Designing a nanobody against a bacterial gamma-glutamylcyclotransferase

Our target is a bacterial gamma-glutamylcyclotransferase: MFYFAYGSNMSVPRLQARIPSARFYCSAVLPGYQLRFHKKGADGSAKCDVVETGMPGHEVHGVVFEFDLRHKPILDRYEGPRYRDKRVPVKTATGESLEVFLYEVGDKQAYTDPRLQPFDWYKQHVLQGARAAKLPEDYIQESILSVSTREDPDPKRERRELSIYPPDP

Our starting binder is this nanobody, numbered sequentially along the chain: QVQLVEYGGGSVQAGGYLRLSCVASGSTSSIYKMGWYRQAPGKERELVASIFSFGVPNYADSVKGRFTISRDNAKNTVYLQMNSLKPEDTAVYYCAARTWDNPDKRYWGQGTQVTVSS

The predicted pose of the binder on its target:
Amino acid sequence: MFYFAYGSNMSVPRLQARIPSARFYCSAVLPGYQLRFHKKGADGSAKCDVVETGMPGHEVHGVVFEFDLRHKPILDRYEGPRYRDKRVPVKTATGESLEVFLYEVGDKQAYTDPRLQPFDWYKQHVLQGARAAKLPEDYIQESILSVSTREDPDPKRERRELSIYPPDP
Amino acid sequence: QVQLVEYGGGSVQAGGYLRLSCVASGSTSSIYKMGWYRQAPGKERELVASIFSFGVPNYADSVKGRFTISRDNAKNTVYLQMNSLKPEDTAVYYCAARTWDNPDKRYWGQGTQVTVSS
Repeated sequence: MFYFAYGSNMSVPRLQARIPSARFYCSAVLPGYQLRFHKKGADGSAKCDVVETGMPGHEVHGVVFEFDLRHKPILDRYEGPRYRDKRVPVKTATGESLEVFLYEVGDKQAYTDPRLQPFDWYKQHVLQGARAAKLPEDYIQESILSVSTREDPDPKRERRELSIYPPDP
Repeated sequence: QVQLVEYGGGSVQAGGYLRLSCVASGSTSSIYKMGWYRQAPGKERELVASIFSFGVPNYADSVKGRFTISRDNAKNTVYLQMNSLKPEDTAVYYCAARTWDNPDKRYWGQGTQVTVSS
């Protein structure tokens, strides 16, 4: 089963820590959508969402993972009840259309807030995944790097989240 | 076990620039994040910019596009290039570091005064 990640789950180490069967399949483009850092997280920070605009030229870049369908309930639990899964076509680098599922905020009026900021460690996960998958640099600059962050008041959460990456020598 | 020393503070006119540096010594290999914080009189300390040892910098909205944080790992030094300075940037600027081995503690420098006159 194919999963389209556009946020922190684009980080292979992060997704595999939750779903060990997950395998990078390809990078892809979701046309007619825009990336937002506006989902209300339980920790008081913003998380990624996608908004369907239908506008030509709007697109979200992401990563397609393949994983064991039996593990989808585990992924659903990590994503929580404020996300809803949706089946959509994405376009691969070769122009092939691929049917995937993604998570989007189901009730955007109730569960988004454009004034929230992501934590800096959350943005690091999104950036690590985007760079590892070689997403276009102009997309990274405009949609990820431009987003302002705040510091997590819980330093143990910050360390735990980042510990999945190799320590510096 | 980590000591931080700031350099480069001073007074400038609005629209000017300053470059701060922070030199780390001691157990510097355990540092995973360094940053600049500032505190104006009567206000709480706020994050200005941070940089992970393995990642890209992050900025507060109020300084984005004007300030640049960078690091020189060989010198264990982080820099804050501050351009297009405004009177509201007037504050004591503190360097800070976090380490893998002591996540509950943040190491601080003594601070350096930045004053921007209109």

Every structure and every change in binding here is a prediction, not a measurement.

We begin with D104E, in the binder's CDR3 loop, and the prediction is a better binder. Asp104 already forms a salt bridge with the target's Lys156. Glutamate keeps that bridge and, being one carbon longer, also rests against the target's Pro155. Meanwhile the binder's Pro103 settles against Pro155 too, and its Arg98 gains a salt bridge to the target's Glu151. The extra reach may let the loop sit more snugly without giving up the charge pair. This design becomes the current lead.

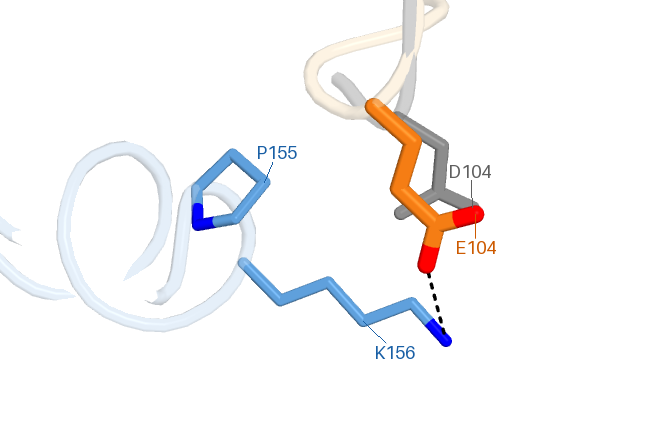
D104E is shown beside the target's Pro155 and Lys156, with the old side chain in gray, the new one in orange and target residues in blue. Throughout, dashed lines are the polar contacts of just the one model drawn; some don't hold up in repeat predictions, and the text doesn't count them.

Round two is F54L, in CDR2. Relative to the current lead, it is predicted to bind about the same. Phe54 lies against the target's Gln124 and Leu162, whereas leucine touches the target's Tyr165 instead. That looks like an even trade of packing, and we keep the phenylalanine.

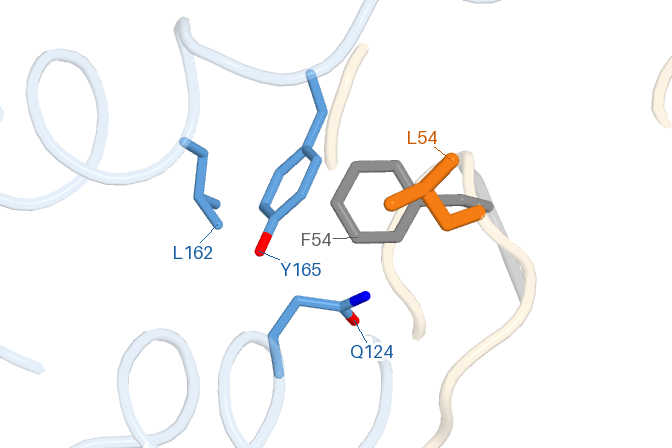
F54L is shown with the target's Gln124, Leu162 and Tyr165.

Round three combines V56T in CDR2 with P103T in CDR3, and the prediction flags the pair as possibly making no difference to affinity. Val56 touches the target's Gln124 and Leu127. Threonine stays against Leu127 and hydrogen-bonds to Gln124, and the binder's Asn58 picks up a hydrogen bond to the target's Lys123. However, Thr103 gives up proline's contacts with the target's Pro155 and Arg159, and the binder's Arg98 loses its bridge to Glu151. Gains in one loop may cancel losses in the other, though we cannot separate them here. Neither substitution is kept.

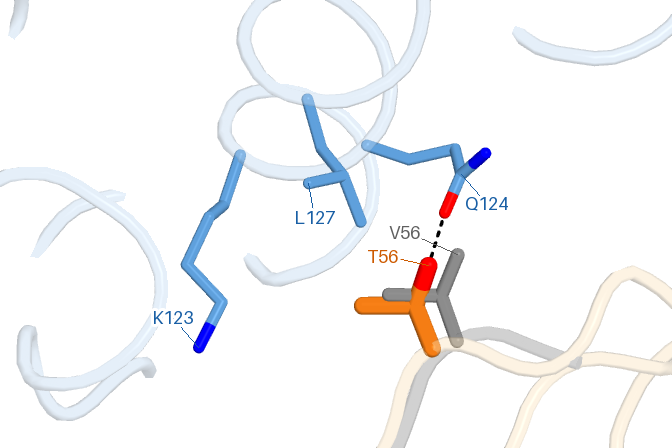
V56T is shown with the target's Lys123, Gln124 and Leu127.

Next comes N58T, in CDR2. With it in place, the binder's hold on the target is expected to stay much as it is. Asn58 leans on the target's Asp120 and hydrogen-bonds to its Thr149, while the shorter threonine only grazes them. The contacts don't explain why that loss costs so little. The current lead stands.

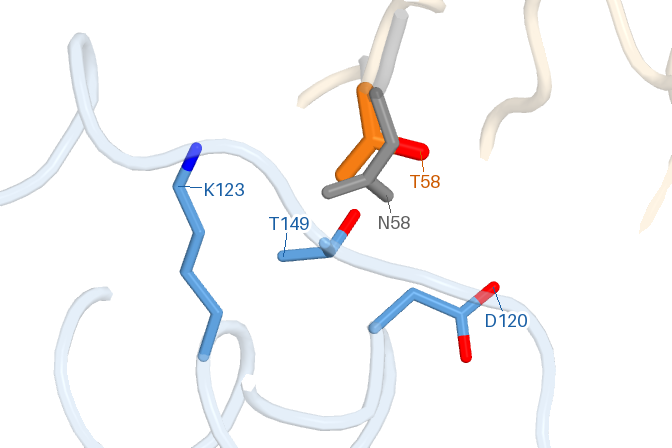
N58T is shown with the target's Asp120, Lys123 and Thr149.

Round five pairs S50N in CDR2 with R106D in CDR3: a worse binder, by prediction. Ser50 hardly reaches the target's Asp120, and asparagine gets close enough for a hydrogen bond. But Arg106 has a salt bridge to the target's Glu151, and aspartate in its place finds no lasting partner. The binder's Pro103 also slips off Pro155. The lost bridge is the natural suspect, but with both substitutions made together we cannot assign the blame. We drop both.

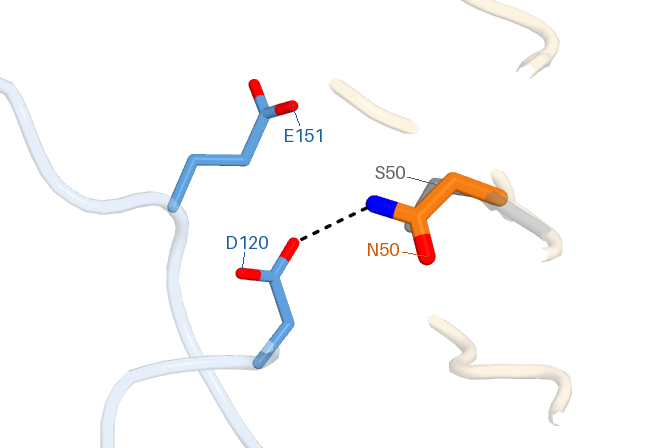
S50N is shown with the target's Asp120 and Glu151.

Now take W100R, in CDR3. Compared with the current lead, it is predicted to bind worse. Trp100 spreads its ring over the target's Arg159, Leu162 and Ser163, and its backbone hydrogen-bonds to Arg159. Arginine keeps the backbone bond, still touches Arg159 and reaches the target's Pro167. Yet it leaves Leu162 and Ser163, and it brings a positive charge up to the positive Arg159. This patch seems to prefer a broad, uncharged surface, so tryptophan stays.

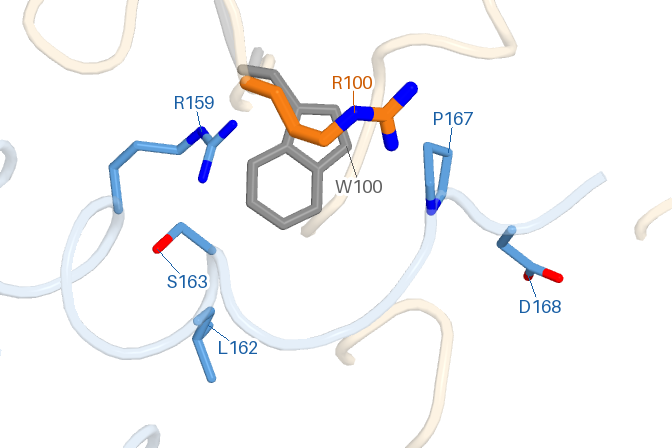
W100R is shown with the target's Arg159, Leu162, Ser163, Pro167 and Asp168.

Round seven is Y32N, in CDR1, and the prediction flags a possible large loss of affinity. Tyr32 hydrogen-bonds to the target's Glu158 and lays its ring along that residue and Leu162, one helical turn away. Asparagine merely brushes Glu158. Elsewhere, the binder's Phe52 gains contact with Glu158, while its Trp100 loses Ser163. Asparagine can form hydrogen bonds too, but it apparently lacks the length and surface to stand in for tyrosine. We keep Tyr32.

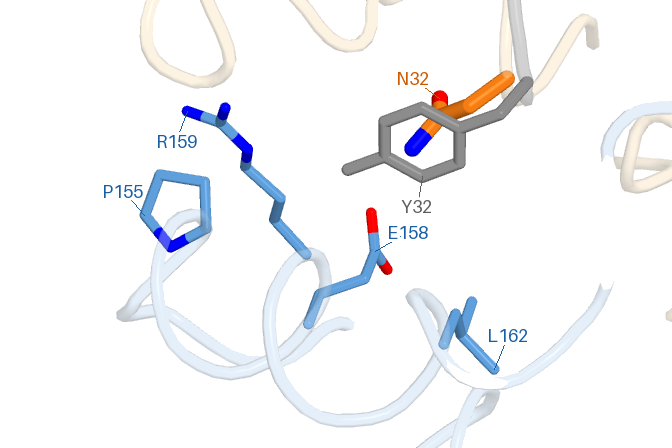
Y32N is shown with the target's Pro155, Glu158, Arg159 and Leu162.

Round eight is V56S, in CDR2. Provided the serine is present, the binder's hold is expected to tighten. Valine sits against the target's Gln124 and Leu127, and serine scarcely meets either, so its own contacts don't explain the gain. What does appear is the hydrogen bond from the binder's Asn58 to the target's Lys123. Perhaps a small polar residue lets the loop settle differently. The same bond appears with Thr56 in round three, where P103T may mask a benefit. The current lead now carries D104E and V56S.

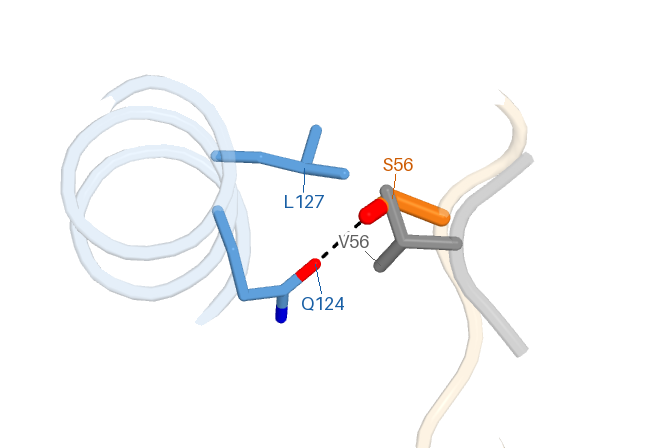
V56S is shown with the target's Gln124 and Leu127.

We turn to S50D, in CDR2: a far worse binder, as computed. Where serine sits at the very edge of contact with the target's Asp120, aspartate puts one negative charge next to another. The bond from the binder's Asn58 to Lys123 disappears as well. Repulsion is the likely cause, which suggests that a position with little contact can still be sensitive to charge. Ser50 stays.

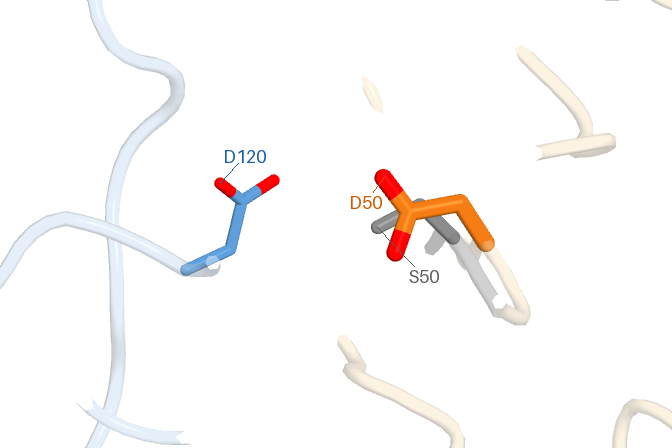
S50D is shown with the target's Asp120.

Round ten is P57F, also in CDR2. Relative to the current lead, it is expected to bind worse. Pro57 only skims the target's Lys123, while phenylalanine makes a backbone hydrogen bond to it and leans on the target's Leu145. Across the interface, though, the binder's Trp100 loses its packing against Arg159 and Ser163. Replacing a rigid proline with a bulky ring may buy local contact at the expense of the overall fit. We keep the proline.

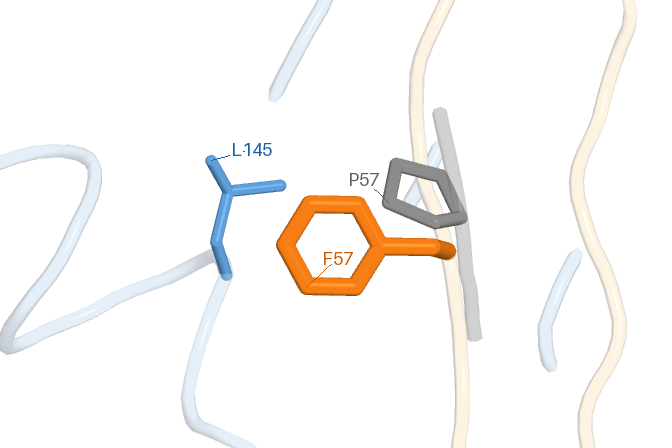
P57F is shown with the target's Leu145.

Back in CDR3, E104V is flagged for a possible loss of predicted affinity. Valine still touches the target's Lys156, but it cannot form glutamate's salt bridge and no longer reaches Pro155. Taken with round one, this suggests that both charge and length matter here: aspartate offers the charge, glutamate offers both, and valine offers neither. Glu104 remains.

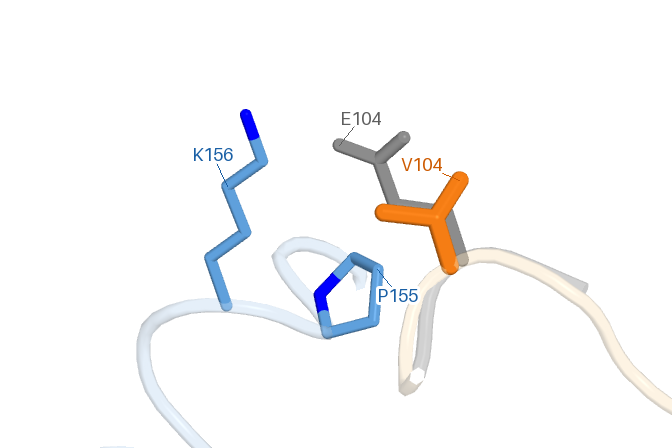
E104V is shown with the target's Pro155 and Lys156.

Round twelve is F52K, in CDR2. With lysine there, the binder's hold is predicted to loosen sharply. Phe52 nestles among the target's Asp120, Trp121, Gln124 and Leu162. The lysine variant cannot be placed reliably on the target, so we have no new contacts to read. Presumably a flexible, charged chain is a poor replacement for a flat ring in that spot, even with an acid nearby. The current lead is unchanged.

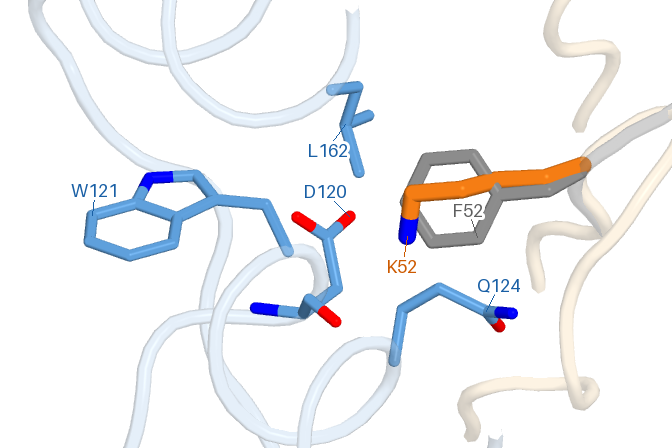
F52K is laid onto the earlier design's pose, with the target's Asp120, Trp121, Gln124 and Leu162.

Round thirteen brings F54L together with Y59M, both in CDR2, and the prediction is a better binder. This time Leu54 keeps phenylalanine's contacts with the target's Gln124 and Leu162 and adds Tyr165. Tyr59 lightly brushes the target's Ser148 and Thr149, and methionine makes no consistent contact. Nearby, the binder's Phe52 reaches the target's Glu158, and its Ser56 closes in on Gln124 and forms a backbone hydrogen bond to it. The whole loop seems to fit more closely. Remember that F54L alone is neutral in round two, with valine still at position 56. The difference could come from Met59, from having Ser56 alongside, or from the combination. Both substitutions join the current lead.

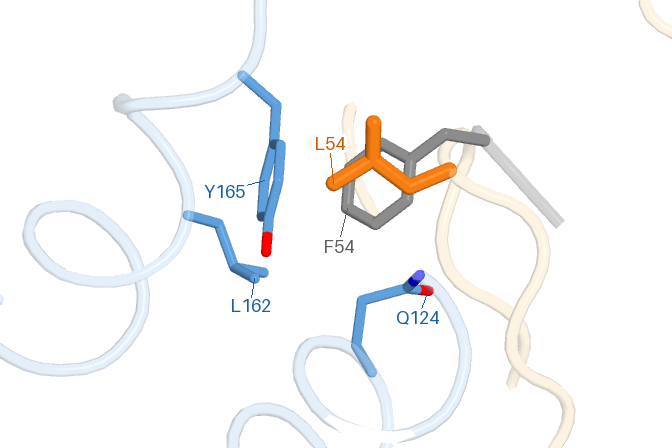
F54L is shown with the target's Gln124, Leu162 and Tyr165.

Next is R106E, in CDR3. Against the current lead, it is predicted to bind far worse. Arginine's salt bridge with the target's Glu151 gives way to a pair of neighbouring negative charges. The binder's framework residues Tyr37 and Leu47 come into contact with Glu151, but its Leu54 loses Leu162, its Asn58 loses Lys123 and its Pro103 loses Pro155. Turning attraction into repulsion probably unsettles the wider interface, and round five, with aspartate here, points the same way. We keep Arg106.

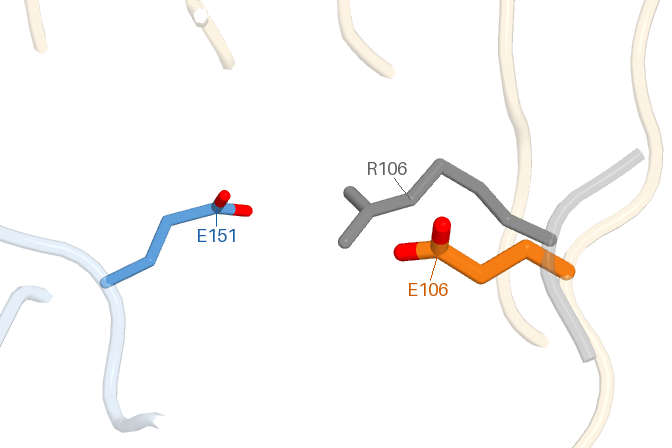
R106E is shown with the target's Glu151.

Round fifteen is N58P, in CDR2, and the computed result flags a possible drop in affinity. Asn58 touches the target's Asp120 and hydrogen-bonds to its Lys123 and Thr149. Proline does none of this, and the binder shifts on the target. In the new pose, the binder's Tyr37 meets Glu151, its Ser50 hydrogen-bonds to Asp120, and its Gly55 bonds backbone to backbone with the target's Pro166. At the same time, its Phe52 lets go of Glu158 and its Ser56 of Gln124. Since threonine is tolerated here with very little contact, proline's constraint on the backbone is a likelier cause than the missing bonds alone. Asn58 stays.

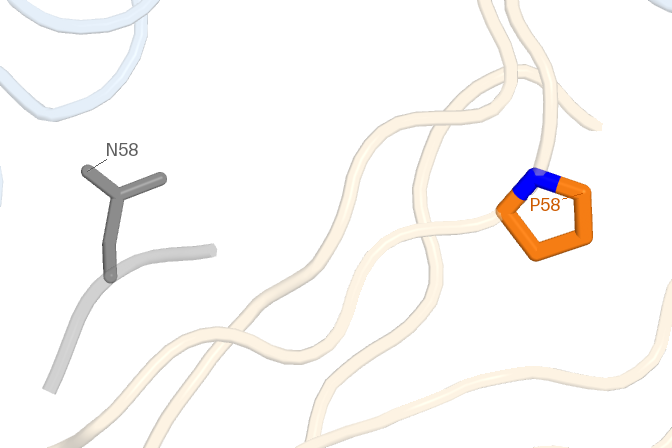
N58P is shown with the old binder laid onto the new pose and no target residue near enough to draw.

Now consider F52Y, in CDR2. With that added hydroxyl, the binder's hold is expected to loosen. Tyrosine keeps the ring's contacts with the target's Asp120, Trp121, Gln124, Glu158 and Leu162, and adds hydrogen bonds to Asp120, Glu158 and the backbone of Trp121. But the binder's Asn58 leaves Asp120 and Lys123 for closer contact with Thr149, and its Arg98 loses the bridge to Glu151. The new bonds may not repay the cost of taking a hydroxyl out of water and disturbing its neighbours. We keep the phenylalanine.

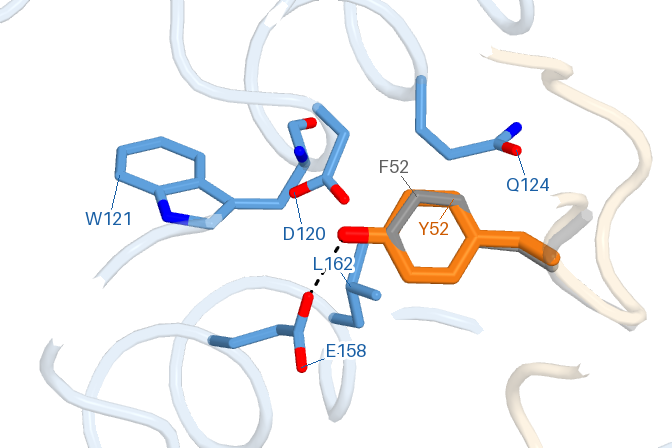
F52Y is shown with the target's Asp120, Trp121, Gln124, Glu158 and Leu162.

That leaves our best design carrying F54L, V56S, Y59M and D104E. It is predicted to bind far better than the starting nanobody, and its interface is modelled with confidence.

Here is its sequence: QVQLVEYGGGSVQAGGYLRLSCVASGSTSSIYKMGWYRQAPGKERELVASIFSLGSPNMADSVKGRFTISRDNAKNTVYLQMNSLKPEDTAVYYCAARTWDNPEKRYWGQGTQVTVSS

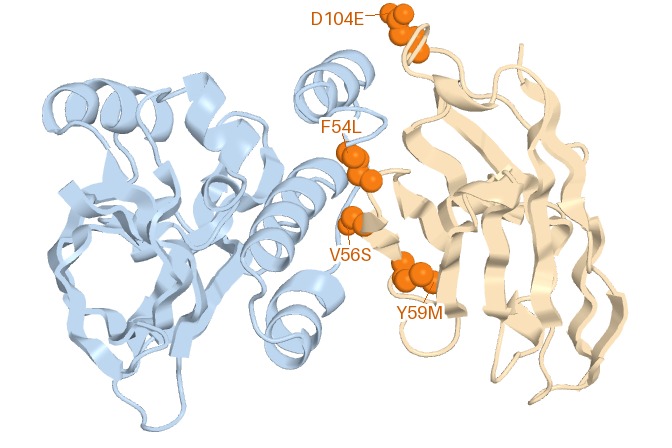
The whole final complex is shown with the target in pale blue, the binder in pale orange and the side chains that differ from the start as orange spheres.

So what does this target want from a binder? First, the predictions favor complementary charges. The target's acidic Asp120, Glu151 and Glu158 are met by the binder's Lys33, Arg98 and Arg106, although of these only Arg106 is varied here. The target's Lys156 is best served by a long acidic side chain, glutamate, at binder position 104.

Second, they favor aromatic rings around the target's Leu162, with tyrosine at binder position 32, phenylalanine at 52 and tryptophan at 100. Along the rest of CDR2, they favor a small serine at 56 and leucine at 54 in company with methionine at 59. Proline suits position 57, where in the best design it reaches the target's Lys123 and Leu145 without added bulk, and position 58 accepts asparagine or threonine.

Finally, the predictions argue against acids at binder positions 50 and 106, positive charges in place of the rings at 52 and 100, and short side chains at 32 and 104. They also disfavor proline at 58, phenylalanine at 57 and tyrosine at 52. Those last two add contacts of their own and still lower predicted binding, so judge each substitution by what happens across the whole interface.